Target, an HTH arsR-type domain-containing protein from Nitrososphaerota: MKRLPKGSSEPIIMKALIKGEKSIRDIEKITKLKKPTLYLSLNKMKKKGLIKPLGTRRSRRWALTKKGRTVVTRRVNAEKILKTIVKPLRKVVSLGVSFREIERLAKG
Starting binder, a 79-residue minibinder: SRLQRKLNAINGIIAAAEELQAVVRYSTNIPRAYRKSRRLRRRIRNALKVGAISEEEAEGFLQLAQQVREIIEAEEAAQ

Predicted starting complex, target first:
């Protein structure tokens, strides 16, 4: 069984649906995905139970299921945790020139 | 120099964390997420070894990295 592909539109679509159900047009505007890719991804996500269709054919909207909301919440939390690691370390790196200059002056 | 080695180790943590963030943000590849999680922990331990971060800082970063690994495990279990 081949492992999952390198990139996926699914996380981006799930993030677009966090605040509520949306039409295909709204999802397209938010995600910048082309319609063929968007339709394929929505069908795959529906089969996985991550999203559900609402409304009629003319007014179709897509919403996260409970399973889909759980998945996207976990991913958002993981991103926040990783930012918590990165932010203080980037500050230390940005001051690295200052540390080298202070060491030179302290020896002087 | 000693300062440069410390900065390199800190940049190693940042790079590993950002690679894992990209996997989480743009991919459903669980094996890759596990690999990047292991790399992140390795870079934190290396930074401690070379003195770039304190033992207290390393413990905090490893606890955070463990939380991310637990999220990966939960996502795997749900598939």
């Amino acid at each position: 069984m081949k492992r999952l592909p390198k990139g996926s539109s699914e996380p981006i679509i799930m993030k677009a649906l966090i605040k509520g159900e949306k039409s295909i047009r709204d999802i397209e505007k938010i995600t910048k995905l082309k319609k063929p890719t968007l339709y394929l991804s929505l069908n795959k996500m529906k089969k996985k139970g991550l999203i559900k269709p609402l409304g009629t054919r003319r007014s179709r909207r897509w919403a996260l299921t409970k399973k889909g909301r759980t998945v996207v919440t976990r991913r958002v939390n993981a991103e926040k945790i990783l930012k918590t690691i990165v932010k203080p370390l980037r500050k230390v790196v940005s001051l690295g020139v200052s540390f080298r200059e202070i060491e030179r002056l302290a020896k002087g | 120099s000693r300062l440069q080695r410390k900065l390199n180790a800190i940049n190693g943590i940042i790079a590993a964390a950002e690679e894992l963030q990209a996997v989480v943000r743009y991919s459903t590849n669980i094996p890759r997420a596990y690999r990047k999680s292991r790399r992140l922990r390795r870079r934190i331990r290396n930074a401690l070894k070379v003195g770039a971060i304190s033992e207290e800082e390393a413990e905090g970063f490893l606890q955070l990295a463990q939380q991310v690994r637990e999220i990966i495990e939960a996502e795997e279990a749900a598939q």

The structures here, and the verdicts on binding, are the output of a structure prediction model; nothing was measured in the laboratory. Domains of this family are typically DNA-binding transcriptional regulators.

The site is almost entirely helical. One part is a short stretch near the start of the target, G7 to K15. The other is a long run from R74 to R100, where nonpolar residues (A78, I81, L82, I85, L89, V93) alternate with charged ones (R74, R75, E79, R90, R100). The binder covers it with helix 1 and helix 3. In the starting design, the binder's L7, I10, I14, F61, L64 and V68 supply nonpolar contacts, while E18 and E75 form salt bridges with the target's R90 and R75.

Each mutant below is compared with the reference, meaning the best design so far. The starting binder is the first reference.

## Mutant 1: E75K

Q: E75 sits near the end of the binder's helix 3. What happens when this acidic residue becomes a basic one?

A: The change is predicted to be strongly deleterious, so the reference stays as it is. E75 forms a salt bridge with the target's R75; K75 instead places a positive charge close to that arginine. The likely reason is repulsion between like charges. Contacts elsewhere go too: binder residues Y26 and S27 lose their hydrogen bonds to S8 and R75, and V24 no longer touches A78.

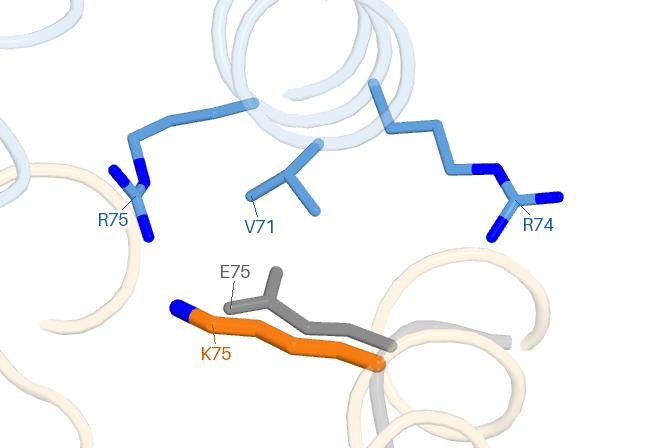
Close-up of E75K, with the old side chain in gray, the new one in orange and the target's V71, R74 and R75 in blue. The close-ups each come from a single predicted structure, whose polar contacts are dashed; the description keeps to bonds found in a majority of the models.

## Mutant 2: Q4E

Q: Q4 lies near the start of helix 1. Does giving it a negative charge alter binding?

A: It is predicted to be neutral, and the reference is kept. Q4 hydrogen-bonds to the target's R100, and E4 replaces that with a salt bridge to the same residue. Opposite charges might be expected to help, but no gain is predicted; perhaps either polar partner satisfies R100 here.

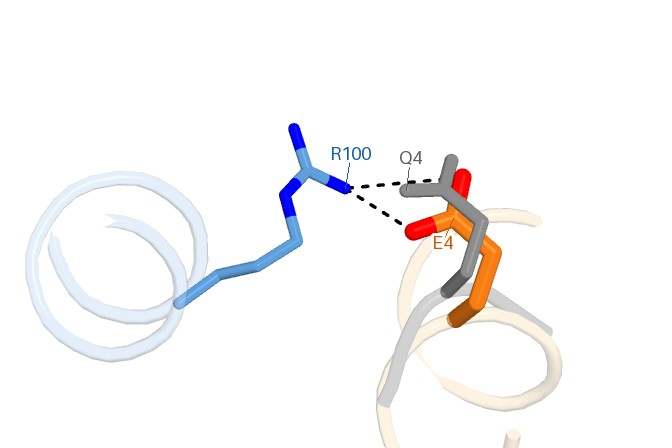
Close-up of Q4E beside the target's R100.

## Mutant 3: E18P

Q: E18 is well inside helix 1. Can proline stand in its place?

A: Predicted affinity falls sharply, and the reference does not change. E18 has a salt bridge with the target's R90, but for P18 the model finds no placement of the binder that it trusts, so there are no new contacts to read. Proline usually disrupts the middle of a helix, which probably matters here, since helix 1 carries much of the interface.

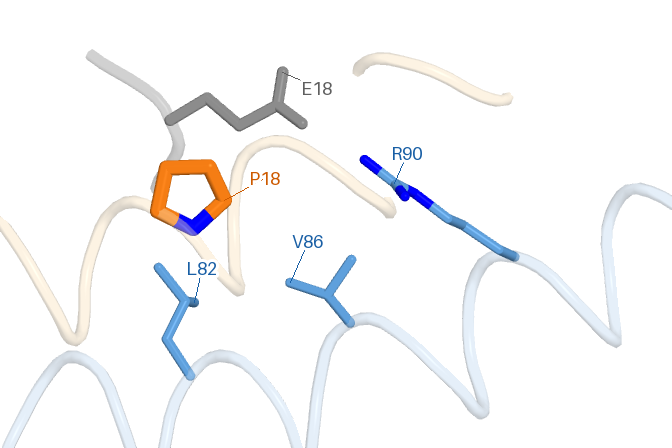
Close-up of E18P, with the target's L82, V86 and R90.

## Mutant 4: I13V with R25K

Q: Both residues are in helix 1. One change trims a nonpolar side chain, and the other swaps one basic residue for another. What do they do together?

A: The pair is predicted to bind better and becomes the new reference, so V13 and K25 are carried forward. V13 still rests against the target's L89. R25 had a salt bridge with E79 but also sat close to the positively charged K15; K25 keeps contact with E79, without the salt bridge, and is no longer listed near K15. Less repulsion from K15 may contribute. Elsewhere, I10 gains V92 and F61 gains P88. The two changes came together, so neither can be credited alone.

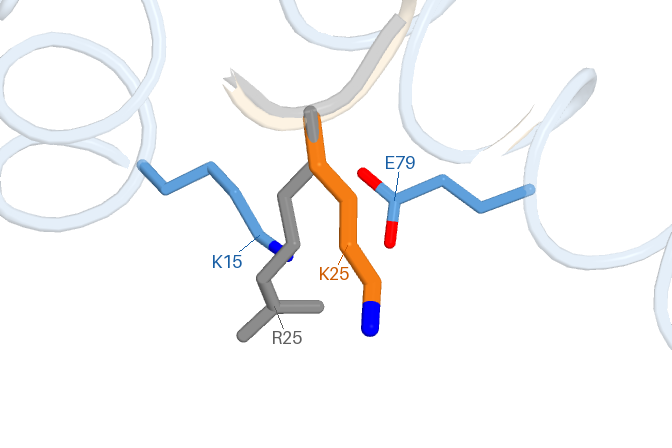
Close-up of R25K, with the target's K15 and E79.

## Mutant 5: Q63E

Q: Q63 is in helix 3. Does a negative charge here matter?

A: The change is predicted to be neutral, and the reference stands. Neither Q63 nor E63 keeps any steady contact with the target. A side chain that faces away from the partner has little to gain or lose at the interface, which is probably why.

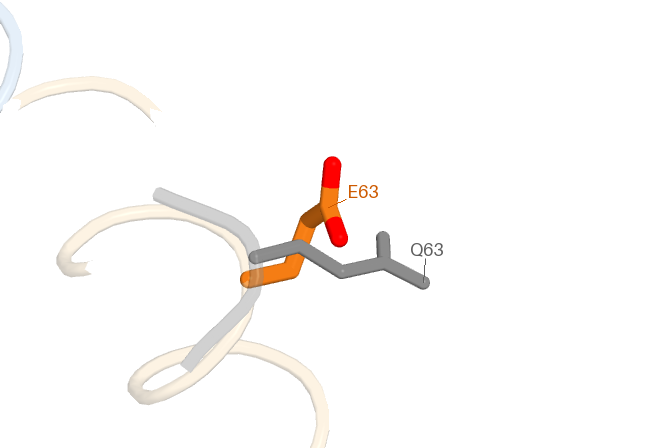
Close-up of Q63E, where no target residue is close enough to be drawn.

## Mutant 6: R32E with E75D

Q: R32 is in helix 2 and E75 in helix 3. What follows from reversing the first charge and shortening the second acid?

A: This mutant is predicted to bind worse, and the reference remains. R32 only grazes the target's P5 and K6, and E32 has no steady contact. D75 keeps the salt bridge with R75 and adds one with R74, so the loss is not explained at that position. Y26 gains P5 and S8, while K25 loses its contact with E79. The contacts do not settle the cause, and the two changes cannot be separated.

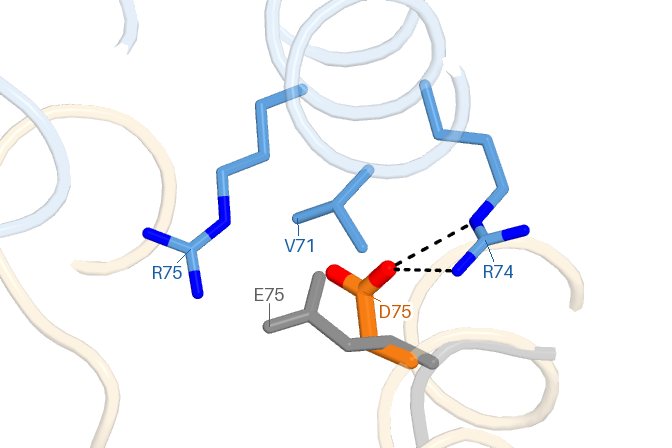
Close-up of E75D, with the target's V71, R74 and R75.

## Mutant 7: E75A

Q: What if the acid at position 75 is simply removed, leaving alanine?

A: The change is predicted to be deleterious, and the reference is unchanged. The salt bridge with the target's R75 disappears, and A75 does no more than brush R74. Alanine has no charge to offer an arginine, the likeliest reason for the loss. In helix 1, V24 also loses its backbone hydrogen bond to R75 and its contact with that residue, while Q21 bonds to the side chain of E79 rather than its backbone.

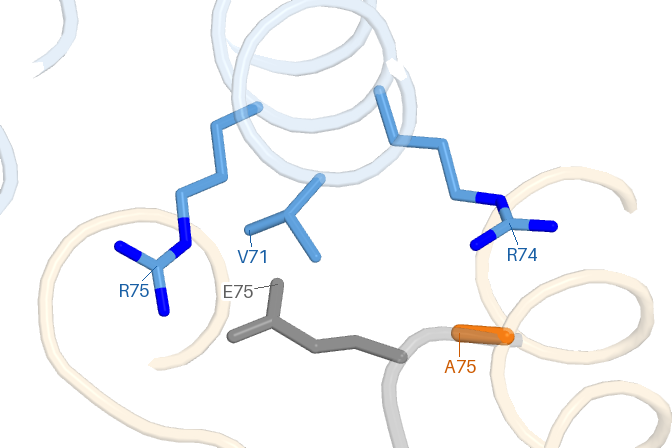
Close-up of E75A, with the target's V71, R74 and R75.

## Mutant 8: I14K with Y26F

Q: Both positions are in helix 1. One change puts a charge in place of a nonpolar residue; the other takes the hydroxyl off a tyrosine. How does the pair fare?

A: Predicted affinity falls, so the reference is retained. I14 lies against the target's L89 and R90; K14 reaches V86 as well, but its positive charge comes close to that of R90. Y26 touches L4 and I12 and shares a backbone hydrogen bond with S8; F26 keeps only I12. Repulsion at R90 is one plausible cost, though the loss cannot be assigned to either change.

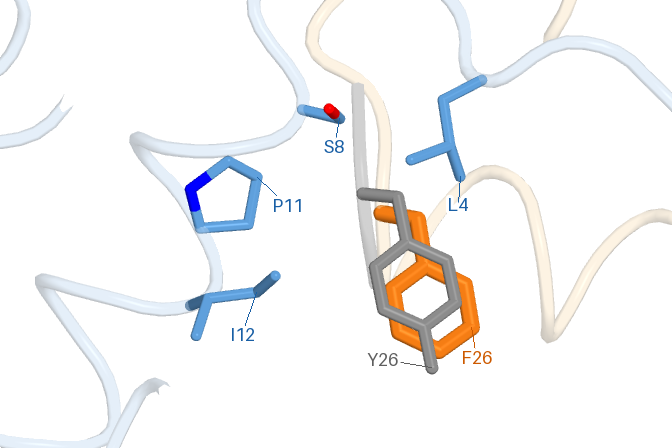
Close-up of Y26F, with the target's L4, S8, P11 and I12.

## Mutant 9: N11Y with K25V

Q: Still in helix 1, a small polar residue becomes a large aromatic one, and a lysine becomes valine. Is this an improvement?

A: No; the pair is predicted to be deleterious, and the reference holds. Y11 touches the target's V93, just as N11 did. K25 rests against E79, whereas V25 makes only slight contact with P11, R75 and E79. Valine cannot offer E79 a positive charge, which may be part of the cost. V24 also loses its contacts with R75, including the backbone hydrogen bond. With two changes made, the blame stays shared.

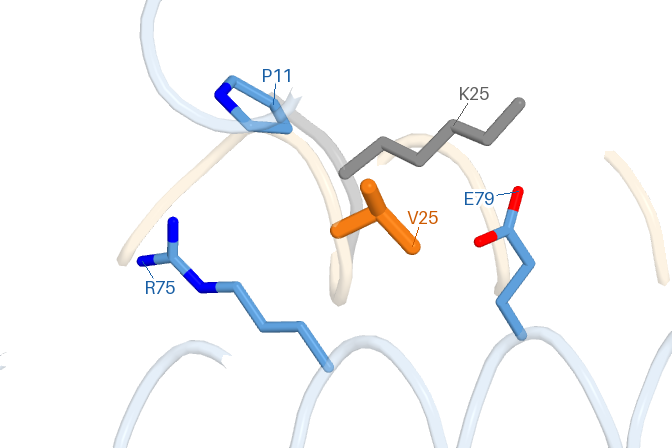
Close-up of K25V, the old binder laid onto the new pose, with the target's P11, R75 and E79.

## Mutant 10: V68I with E75D

Q: Both changes are in helix 3 and conservative: one side chain grows by a carbon, the other shrinks by one. Does the interface absorb them?

A: The pair is predicted to bind far worse, and the reference stays. V68 sits against the target's A78, I81 and L82; I68 loses A78. The salt bridge from position 75 moves from R75 to R74, and Q21 loses its hydrogen bond to the backbone of E79. Small changes of size may upset a close fit, but these contacts do not show which change does the harm.

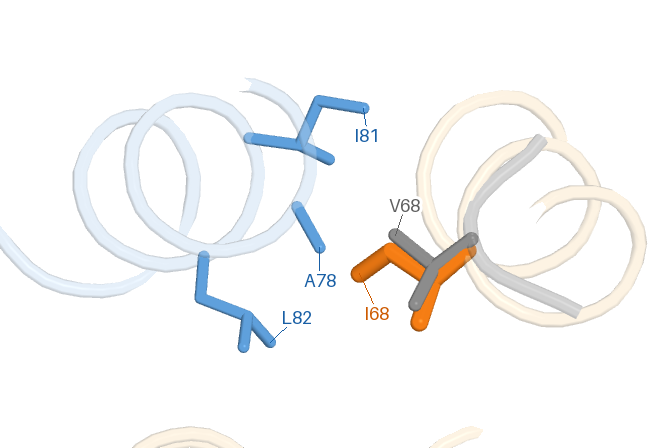
Close-up of V68I, with the target's A78, I81 and L82.

## Mutant 11: A65G

Q: A65 is in helix 3. What does losing its single methyl group do?

A: The effect is predicted to be neutral, and the reference is kept. Both A65 and G65 come only marginally near the target's I85. So little side chain is involved that a small effect is unsurprising.

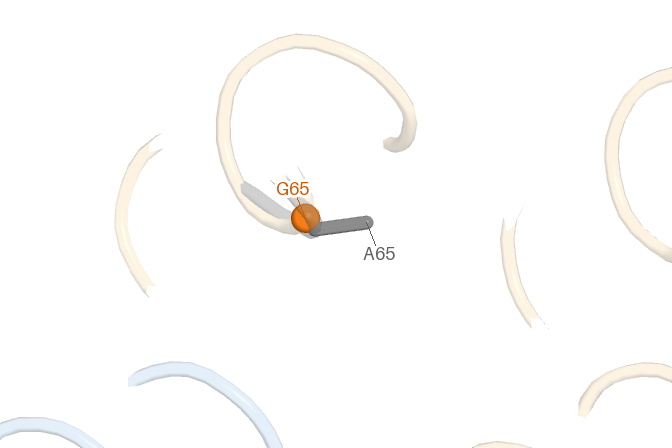
Close-up of A65G, where no target residue is close enough to be drawn.

## Mutant 12: I10L with L64G

Q: I10 in helix 1 changes to another nonpolar residue of the same size, while L64 in helix 3 loses its whole side chain. What is the result?

A: Predicted affinity hardly moves, and the reference is not replaced. L10 keeps the target's V92 and V93 but drops L89. L64 touches I81, T84 and I85, and G64 retains only a trace of I81. F61 loses P88, while L7 gains V93, E18 gains V86 and Y26 gains P5. Those gains may offset the losses, but the contacts do not prove it, and the pair does not show that either change is neutral alone.

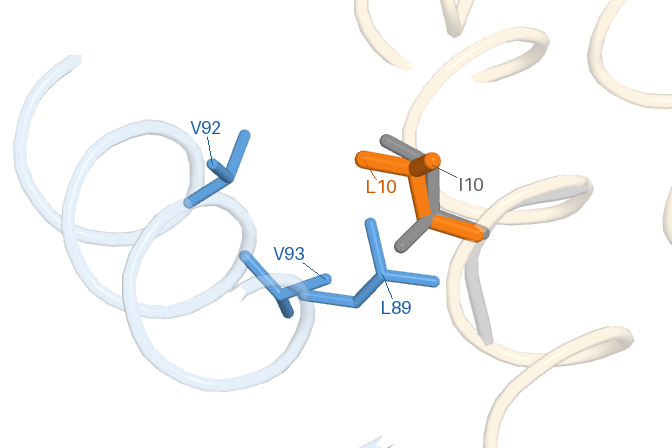
Close-up of I10L, with the target's L89, V92 and V93.

## Mutant 13: L3F

Q: L3 is near the start of helix 1. Does a larger, aromatic side chain do more there?

A: It is predicted to be neutral, leaving the reference in place. L3 lies against the target's R100, and F3 touches G96 as well. One nonpolar side chain replaces another, and the added contact brings no predicted benefit.

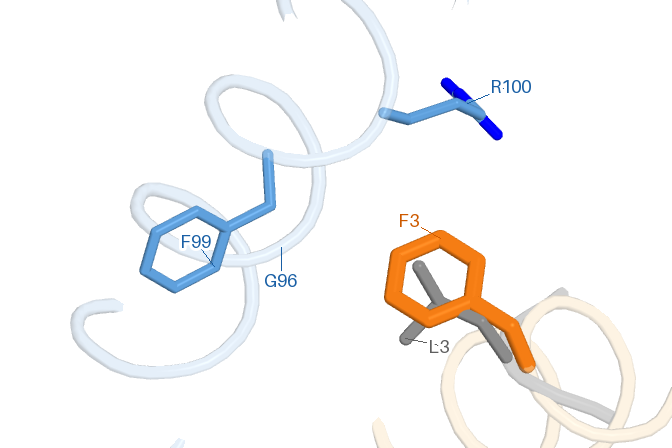
Close-up of L3F, with the target's G96, F99 and R100.

## Mutant 14: V24K

Q: V24 is in the later part of helix 1. How does a long, charged side chain do in its place?

A: The change is predicted to be deleterious, and the reference persists. V24 makes a backbone hydrogen bond to the target's R75 and rests its side chain against R75 and A78. K24 keeps the backbone bond but loses the side-chain contacts. A charged lysine is probably a poor match for nonpolar A78. Nearby, Q21 loses its bond to the backbone of E79, K25 its contact with E79, and Y26 its contact with I12.

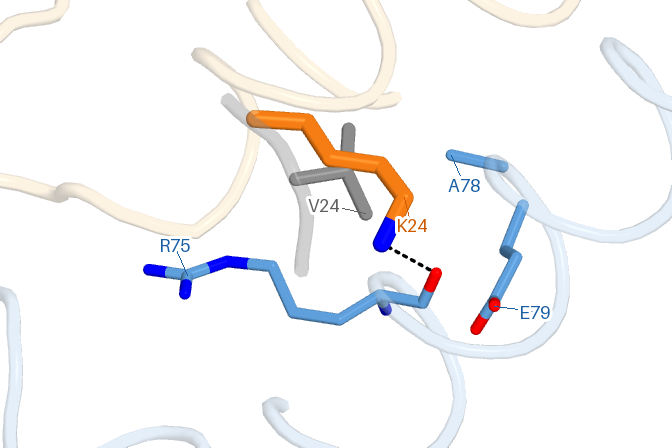
Close-up of V24K, with the target's R75, A78 and E79.

## Mutant 15: E18S

Q: At position 18 in helix 1, what if the acid gives way to a small, uncharged residue?

A: This is predicted to be neutral, so the reference carries on. The salt bridge with the target's R90 is gone, and S18 has only faint contact with V86 and R90. The charge therefore seems to matter little here, which suggests that proline's failure at this position came from its effect on the helix, not from the lost salt bridge.

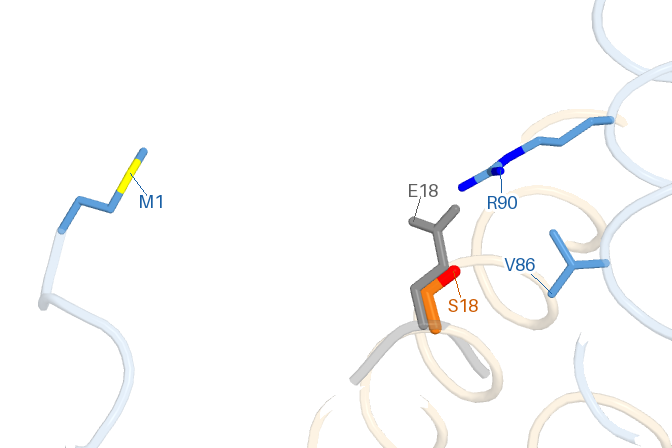
Close-up of E18S, with the target's M1, V86 and R90.

## Mutant 16: Q67E

Q: Q67 is in helix 3. Does a negative charge change anything?

A: The prediction is neutral, and the reference is untouched. Q67 and E67 alike have only slight contact with the target's I81. A nonpolar neighbor gives the new charge nothing to pair with, which fits the lack of benefit.

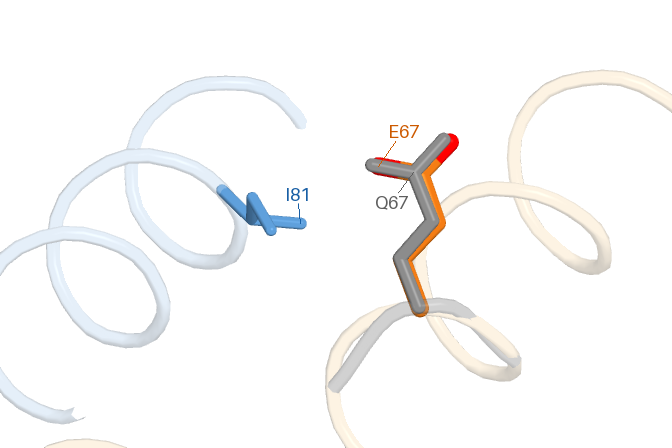
Close-up of Q67E, with the target's I81.

## Mutant 17: Y26L with I71V

Q: Y26 is near the end of helix 1, and I71 is in helix 3. What happens when the first loses its aromatic ring and the second a carbon?

A: The pair is predicted to bind worse, and the reference survives. L26 touches the target's G7 and S8 but gives up L4, I12 and the backbone hydrogen bond with S8. V71 keeps R74 and A78 but loses N77. K25 shifts from E79 to P11, and V24 loses A78. Smaller side chains reaching fewer residues may explain part of this, but the two effects are not separated.

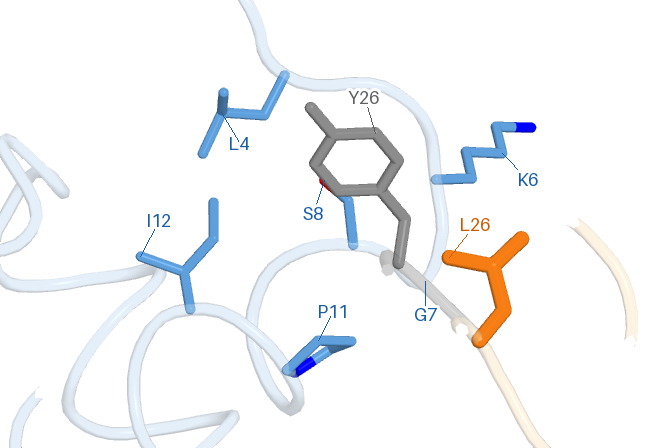
Close-up of Y26L, with the target's L4, K6, G7, S8, P11 and I12.

## Mutant 18: V24F

Q: Position 24 again, this time with a large aromatic residue in place of valine. Which way does binding go?

A: Predicted affinity rises, and F24 joins V13 and K25 in the new reference. F24 keeps the backbone hydrogen bond to the target's R75 and the contacts with R75 and A78, and it also reaches L82. The larger nonpolar surface is the likely advantage. In the loop after helix 1, T28 moves from P11 to E10.

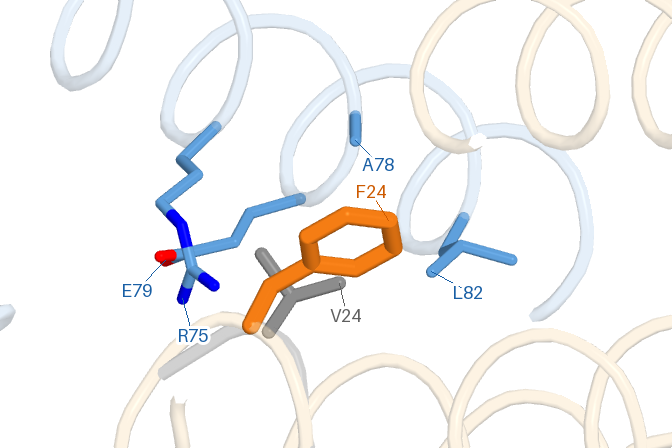
Close-up of V24F, with the target's R75, A78, E79 and L82.

## Mutant 19: Q21I with T28V

Q: Q21 is in helix 1 and T28 in the loop that follows. What if both polar residues become nonpolar?

A: The pair is predicted to be strongly deleterious, and the reference is unchanged. I21 still rests against the target's E79 and L82, but it cannot make the side-chain hydrogen bond that Q21 makes to the backbone of E79. V28 leaves E10 for R75. F24 loses its backbone bond to R75 and its contact with L82, and S27 loses its own bond to R75. The lost polar side chain at 21 is a plausible cause, but T28V changed at the same time.

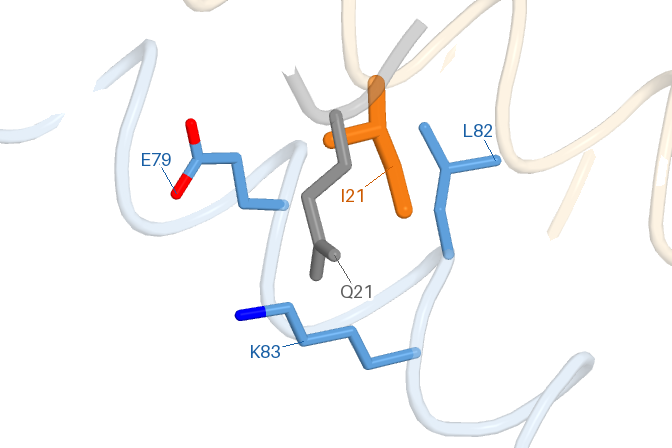
Close-up of Q21I, with the target's E79, L82 and K83.

## The final design

The best design is the mutant from V24F, which carries I13V, V24F and R25K. It is predicted to bind far better than the starting binder.

Final binder: SRLQRKLNAINGVIAAAEELQAVFKYSTNIPRAYRKSRRLRRRIRNALKVGAISEEEAEGFLQLAQQVREIIEAEEAAQ

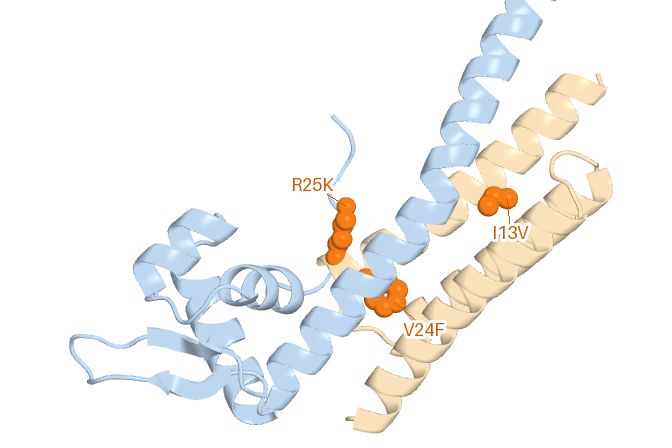
The whole final complex, with the target in pale blue, the binder in pale orange and the side chains that differ from the start as orange spheres.

## What this target wants from a binder

The predictions favor two helices that set nonpolar side chains along the target's A78, I81, L82, I85, L89 and V93, with polar or charged residues placed to meet its arginines and E79.

Position 24 gives the clearest lesson. It wants a nonpolar side chain, and a large one: phenylalanine is predicted to beat valine, and lysine does worse than valine. Position 75 wants an acid facing R75. Alanine is predicted to be worse and lysine far worse; aspartate appears only in losing pairs, so glutamate is the safer choice, with some doubt about aspartate itself.

Position 18 needs a residue that suits a helix. Serine is tolerated and proline is not, so the salt bridge with R90 looks optional. Positions 3 and 4 also allow some choice: leucine or phenylalanine at 3, glutamine or glutamate at 4. The changes tried at 63, 65 and 67, which have little or no contact with the target, are predicted to make no difference.

Other lessons rest on paired changes and are weaker. Lysine at 25, beside E79, belongs to a winning pair, and its replacement by valine to a losing one. Tyrosine at 26, glutamine at 21, isoleucine at 14 and valine at 68 are each best left alone for now, because every pair that altered them is predicted to do worse.

What to avoid is a positive charge facing R75, proline within helix 1, and lysine where the binder meets A78. A new contact is not enough by itself: some mutants gain one and are predicted to bind no better.